# Tuning a minibinder against a rhodanese domain-containing protein

The target was a rhodanese domain-containing protein from Bruchini.

Target sequence: MQFSGWWLNTKQHQNMVFDRITYHEMKQLIDKMPANTTIIDVREHQEVRQTGVIGSSVNIPLSELKNALKKMNDKAFHKKYGVEKPAVTDHIIFYCLKEDRAERGADIVQSFGYKNIKIFEGGFELWEENEKN

Starting binder sequence: SIQEAIERLAKQIEEILKEAGSEEEFRRRAKEAIRNSPFARDHEGALEAVRFLAAKQGFSPDQASHLLLIVADIMDELEEEFEAEENQ

All structures and binding effects described here were computed rather than measured, and would need experiments to confirm them.

## Helix 4 and the helix 1–2 corner

Round 1 introduced F26N and D76L, and predicted binding stayed about level. The binder's Asn26 lay against target Trp6, as the phenylalanine had. On helix 4, Leu76 still touched target Lys66 but, being uncharged, gave up the aspartate's salt bridges to Lys66 and Lys71. Backbone hydrogen bonds also shifted near the end of helix 1. The starting design remained the reference, the design to beat.

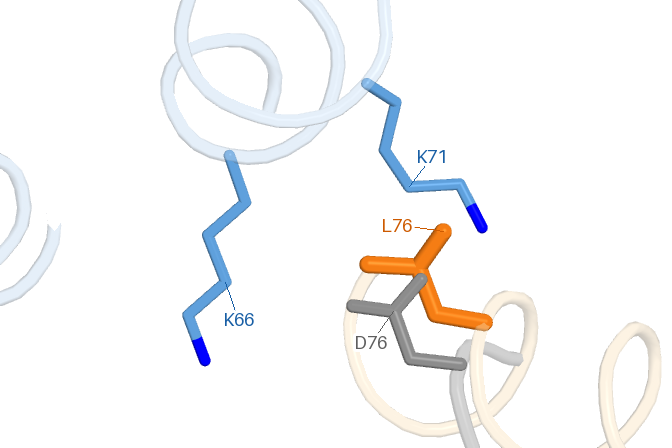
D76L beside target Lys66 and Lys71, with the old side chain in gray, the new one in orange and target residues in blue. These views use one predicted model apiece and draw its polar contacts as dashes; some don't hold up in repeat predictions, and the text doesn't count them.

Under Q63I and S65L, in round 2, the interface was predicted to become far weaker. The binder's Gln63 had rested on target Trp7, and its Ser65 had hydrogen-bonded to target Glu44. Greasy side chains may have suited this partly charged surface poorly, but the variant could not be placed reliably on the target, so that remained a guess. Neither mutation was kept.

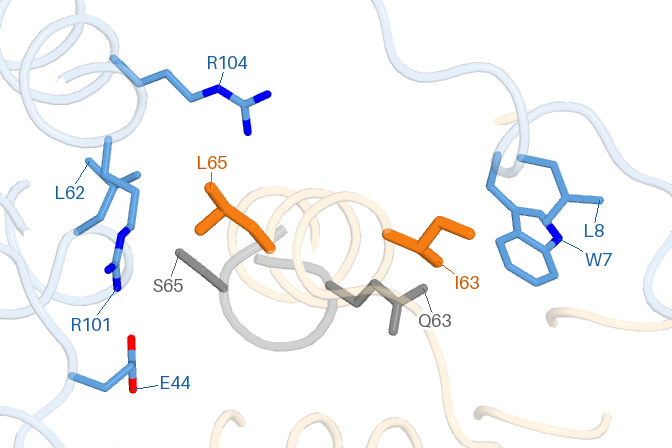
S65L and Q63I, with target residues including Trp7, Glu44 and Arg104.

In round 3, A20Q and P61E were predicted to weaken binding sharply and were discarded. The backbone of binder Ala20 had hydrogen-bonded to target Ser4 and Trp6, while binder Pro61 had sat against target Glu47. Again no trustworthy complex emerged. A glutamate facing Glu47 could have been repelled, or the glutamine could have disturbed the loop after helix 1.

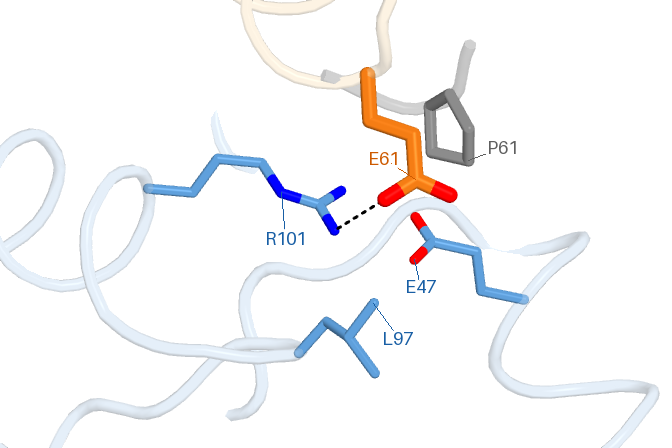
P61E with target Glu47, Leu97 and Arg101.

## The rim of helix 3 and the target's aromatic patch

Round 4 tried H43Q and L53M; modelled binding rose, and the variant became the reference. The binder's His43 had grazed target Lys71, whereas Gln43 brushed target Ser63 and Asn67. Position 53 made no lasting contact as either leucine or methionine. Elsewhere, binder Ile70 left target Trp6 and binder Glu79 lost its salt bridge to Lys71, so the contacts did not explain the gain.

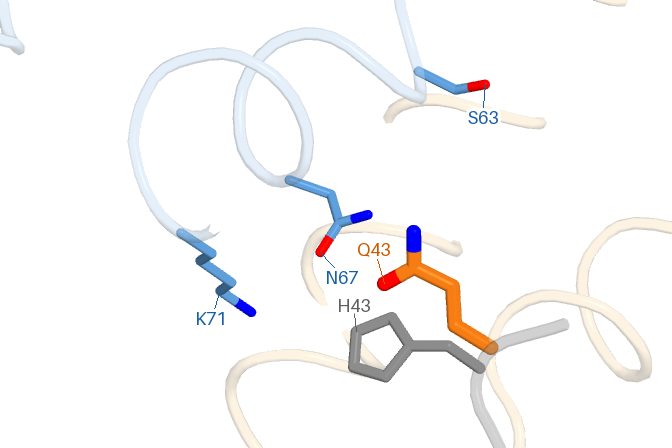
H43Q with target Ser63, Asn67 and Lys71.

Relative to this reference, E23W and L69A in round 5 were predicted to disfavor the complex. The binder's Trp23 reached beyond target Trp6 to Trp7, Thr10 and Gln12. Its Ala69 kept target Leu62 but lost the leucine's reach to Arg104 and Ile108. Binder Arg51 also lost its salt bridge to target Glu64, and binder Arg27 came near the like-charged target Arg104. These costs may have outweighed the tryptophan's wider footprint, and the pair was dropped.

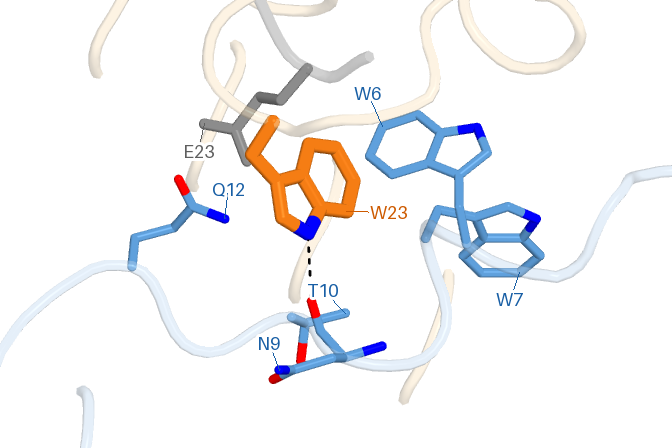
E23W with target Trp6, Trp7, Asn9, Thr10 and Gln12.

Next to the reference, round 6's E23H and L68W variant was predicted to bind far worse and was set aside. The binder's Glu23 had leaned on target Trp6, and its Leu68 had only skimmed target Glu44 and Ser63. A bulky tryptophan at 68 might have held the proteins apart, but no dependable bound arrangement was found, and the histidine could not be ruled out.

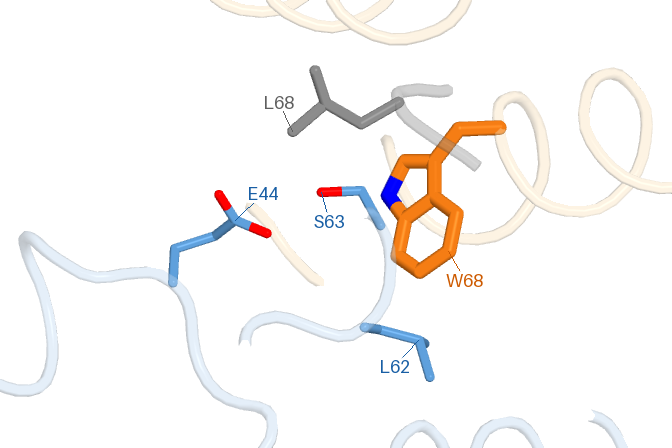
L68W with target Glu44, Leu62 and Ser63.

Given E23K and Q57E in round 7, computed binding stayed roughly level, and the reference stood. The binder's Lys23 still lay on target Trp6 and its Glu57 on target Phe3, just as their predecessors had. Aromatic rings can rest against the carbon stems of all these side chains, which may be why even a charge reversal was tolerated.

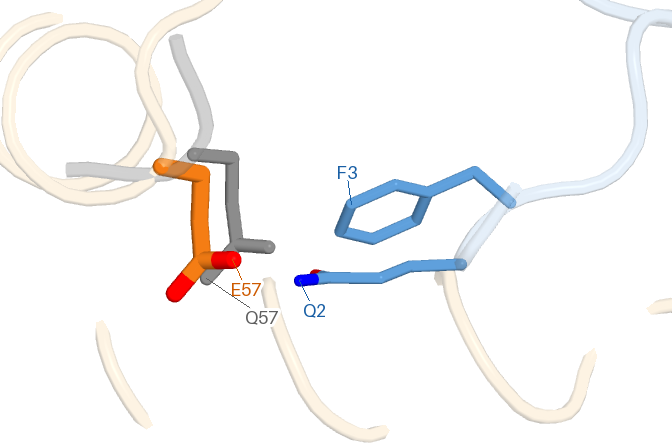
Q57E with target Gln2 and Phe3.

## Charged contacts and their aromatic neighbors

With I2V and H66D in round 8, the modelled interface became neither clearly stronger nor weaker. Binder position 2 had no regular partner before or after. Its His66 had touched target Trp7 and Thr10 and hydrogen-bonded to the Trp7 backbone; Asp66 instead formed a salt bridge with target Arg104. Target Glu44 gained a salt bridge to binder Arg51 but lost its hydrogen bond to binder Ser65. The trades apparently balanced, and the reference was unchanged.

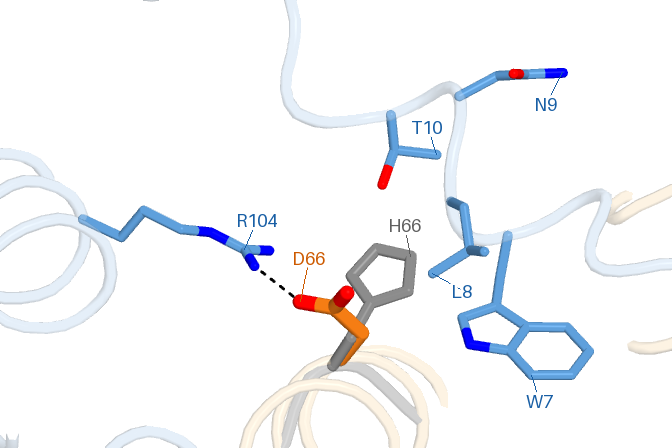
H66D with target residues including Trp7, Thr10 and Arg104.

In round 9, L17Y and R51V were predicted to weaken binding and were not kept. The binder's Leu17 had nestled among target Phe3, Trp6 and Trp7, and its Arg51 had paired with target Glu64. Neither replacement held a stable contact. Tyrosine may have fitted the aromatic cluster poorly, while valine had neither the length nor the charge for a salt bridge. Either loss could have explained the drop.

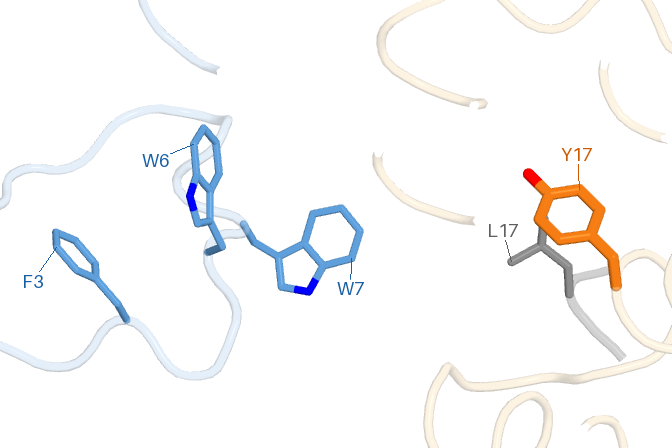
L17Y with target Phe3, Trp6 and Trp7.

Round 10 tried E44D and H66D; predicted binding rose, and both entered the reference. The binder's Glu44 had lacked a steady partner, but Asp44 formed a salt bridge with target Lys80, despite lying near the like-charged target Glu64. Binder Asp66 again exchanged the histidine's contacts for a salt bridge to target Arg104, and also touched Lys11. Since H66D had made little difference alongside I2V, E44D seemed the likelier contributor, though it was never tested alone.

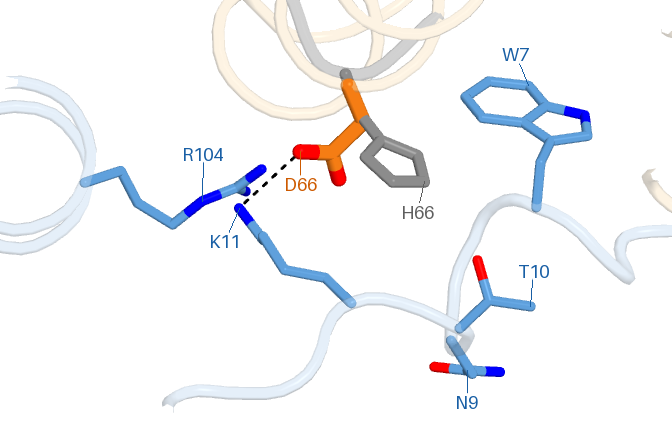
H66D with target residues including Thr10, Lys11 and Arg104.

Relative to the updated reference, A55G and Q57L in round 11 seemed to leave predicted complex formation unaffected. The binder's Gly55 lost the alanine's faint contact with target Gln46, and its Leu57 lay on target Phe3 as glutamine had. Binder Glu23 picked up a salt bridge to target Lys11. A more hydrophobic partner for Phe3 brought no evident benefit in this pairing, and neither mutation was retained.

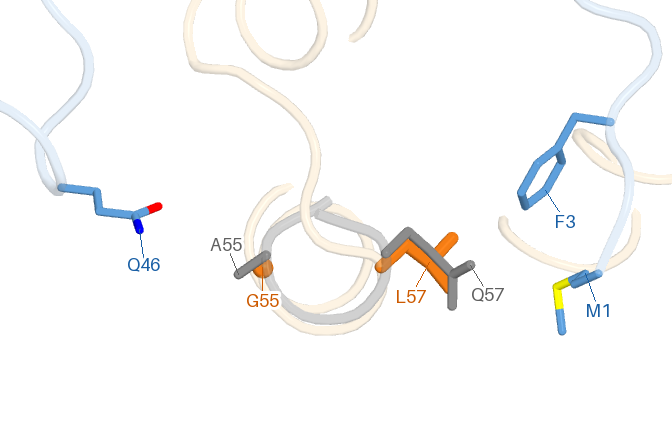
Q57L and A55G with target Met1, Phe3 and Gln46.

The F26Y and L47R variant of round 12 was predicted to bind far worse than the reference and was rejected. The binder's Tyr26 stayed on target Trp6. Its Leu47 had lightly touched target Ser63 and Glu64, whereas Arg47 formed a salt bridge with Glu64 but also approached the positive target Lys80. Repulsion there may have outweighed the new pairing, although the tyrosine's added hydroxyl could also have been costly.

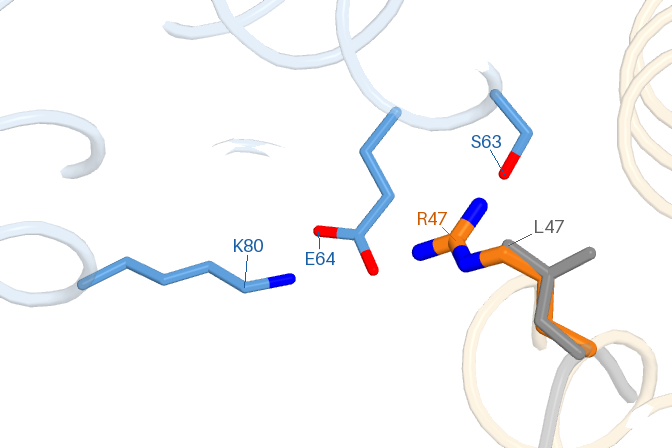
L47R with target Ser63, Glu64 and Lys80.

Given F59L and L68G in round 13, computed binding rose, making this the new reference. The binder's Leu59 kept target Phe3 but lost Trp7, while its Gly68 still skimmed target Ser63 and no longer reached Glu44. Gains appeared elsewhere: binder Leu47 settled on target Ser63, binder Asp66 on target Thr10, and binder Glu79 regained its salt bridge to target Lys71. Smaller side chains may have let the binder seat better, though neither mutation was isolated.

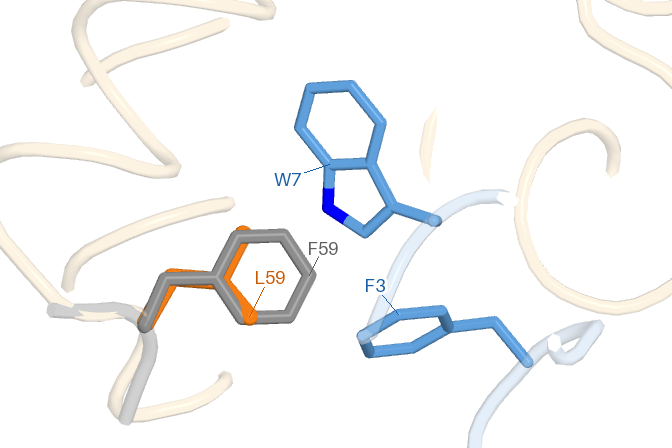
F59L with target Phe3 and Trp7.

## The salt bridges of helix 3

Under E24A and D44P in round 14, the interface was predicted to become weaker, so the reference stood. Binder position 24 had no persistent target contact in either form. Pro44 could not replace the aspartate's salt bridge to target Lys80, and binder Asp66 no longer rested against target Thr10. The missing charge was a plausible cause, though proline may also have strained helix 3.

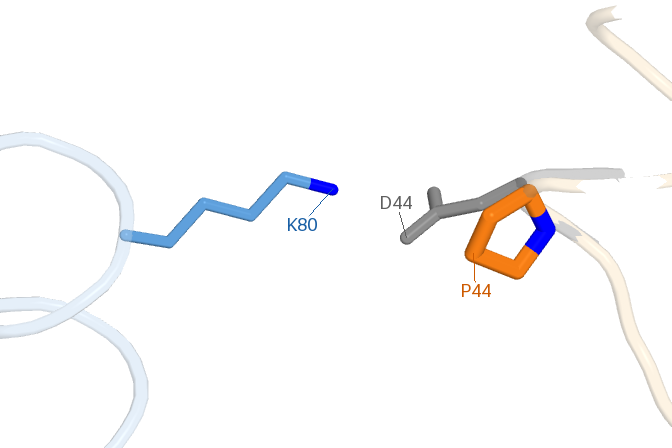
D44P with target Lys80.

In round 15, D44N and E79I were predicted to weaken binding and were left behind. The binder's Asn44, similar to aspartate in shape but neutral, reduced the salt bridge with target Lys80 to a hydrogen bond. Its Ile79 lost the glutamate's pairing with target Lys71, and its Asp66 again lost packing against target Thr10. Removing acids opposite lysines probably hurt, but the cost could not be divided between the mutations.

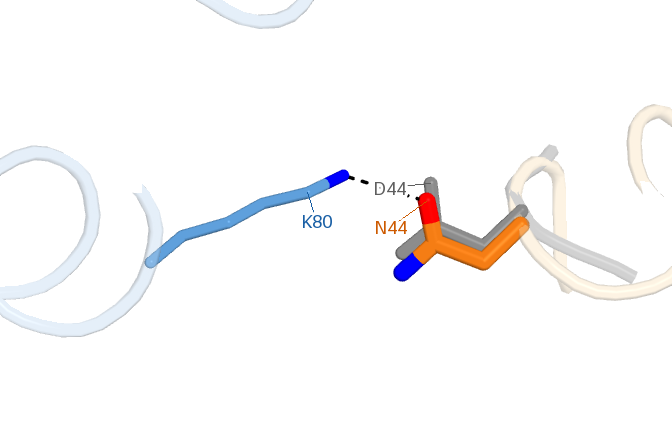
D44N with target Lys80.

Round 16 tried L17H and R51K; modelled binding held about steady, and the reference was retained. The binder's His17 gave up target Phe3 and Trp6 but stayed on Trp7 and hydrogen-bonded to it. Its Lys51 kept the arginine's salt bridge to target Glu44, exchanging contacts with Glu64 and His45 for a hydrogen bond to Ser63. Unlike the replacements in round 9, both stayed engaged, which may explain the milder result.

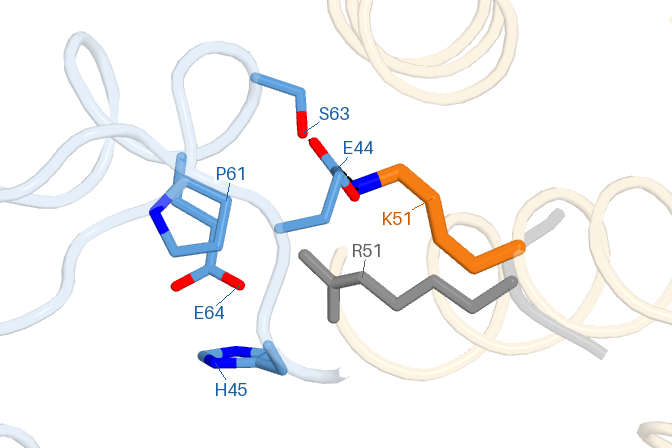
R51K with target residues including Glu44, His45, Ser63 and Glu64.

Next to the reference, round 17's Q43E and D44E variant was predicted to bind worse and was not adopted. Binder position 43 remained marginal, near target Ser63 and Asn67, and binder Glu44 kept the salt bridge to target Lys80. The main visible loss was binder Asp66's packing on target Thr10, so the contacts explained little. Extra negative charge near target Glu64, or a longer and floppier acid at 44, might have contributed.

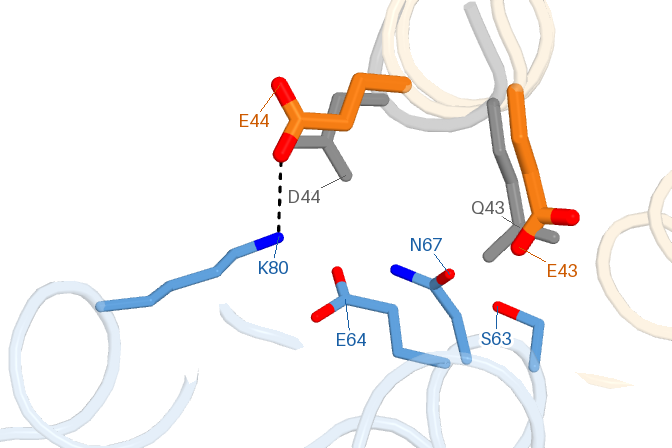
Q43E and D44E with target Ser63, Glu64, Asn67 and Lys80.

## The whole interface

The best design came from round 13 and carried H43Q, E44D, L53M, F59L, H66D and L68G. It was predicted to bind far better than the starting design, with a confidently modelled interface.

Final binder sequence: SIQEAIERLAKQIEEILKEAGSEEEFRRRAKEAIRNSPFARDQDGALEAVRFMAAKQGLSPDQASDLGLIVADIMDELEEEFEAEENQ

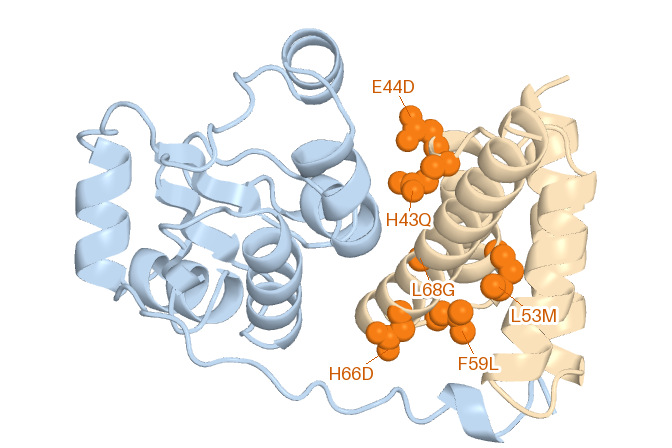
The final complex, with the target in pale blue, the binder in pale orange and side chains that differ from the start as orange spheres.

The predictions favored a binder that covered the target's aromatic Phe3, Trp6 and Trp7 with nonpolar surface, supplied here mainly by Leu17, Phe26 and Leu59, with backbone hydrogen bonds from Ala20 alongside. Binder positions 23 and 57 tolerated changes of charge, and position 17 accepted histidine in a variant that kept its hold on Trp7.

Elsewhere, they favored matched charges. The binder's Asp44, Asp62 and Asp66 faced target Lys80, Arg101 and Arg104, respectively, and its Asp76 and Glu79 met the patch formed by target Lys66 and Lys71, although Asp76 appeared replaceable. Aspartate looked best at binder position 44, and a long positive side chain at 51 suited the target's nearby glutamates. Between these charges, binder Leu47 and Leu69 covered the surface around target Leu62 and Ser63, beside a small residue at binder position 68.

The predictions argued against bulk at binder position 68, arginine at 47, glutamate at 61, hydrophobic replacements at 63 and 65, and sharply shortened side chains at 51 or 69. Because every mutation came with a partner, each of these preferences remained an inference.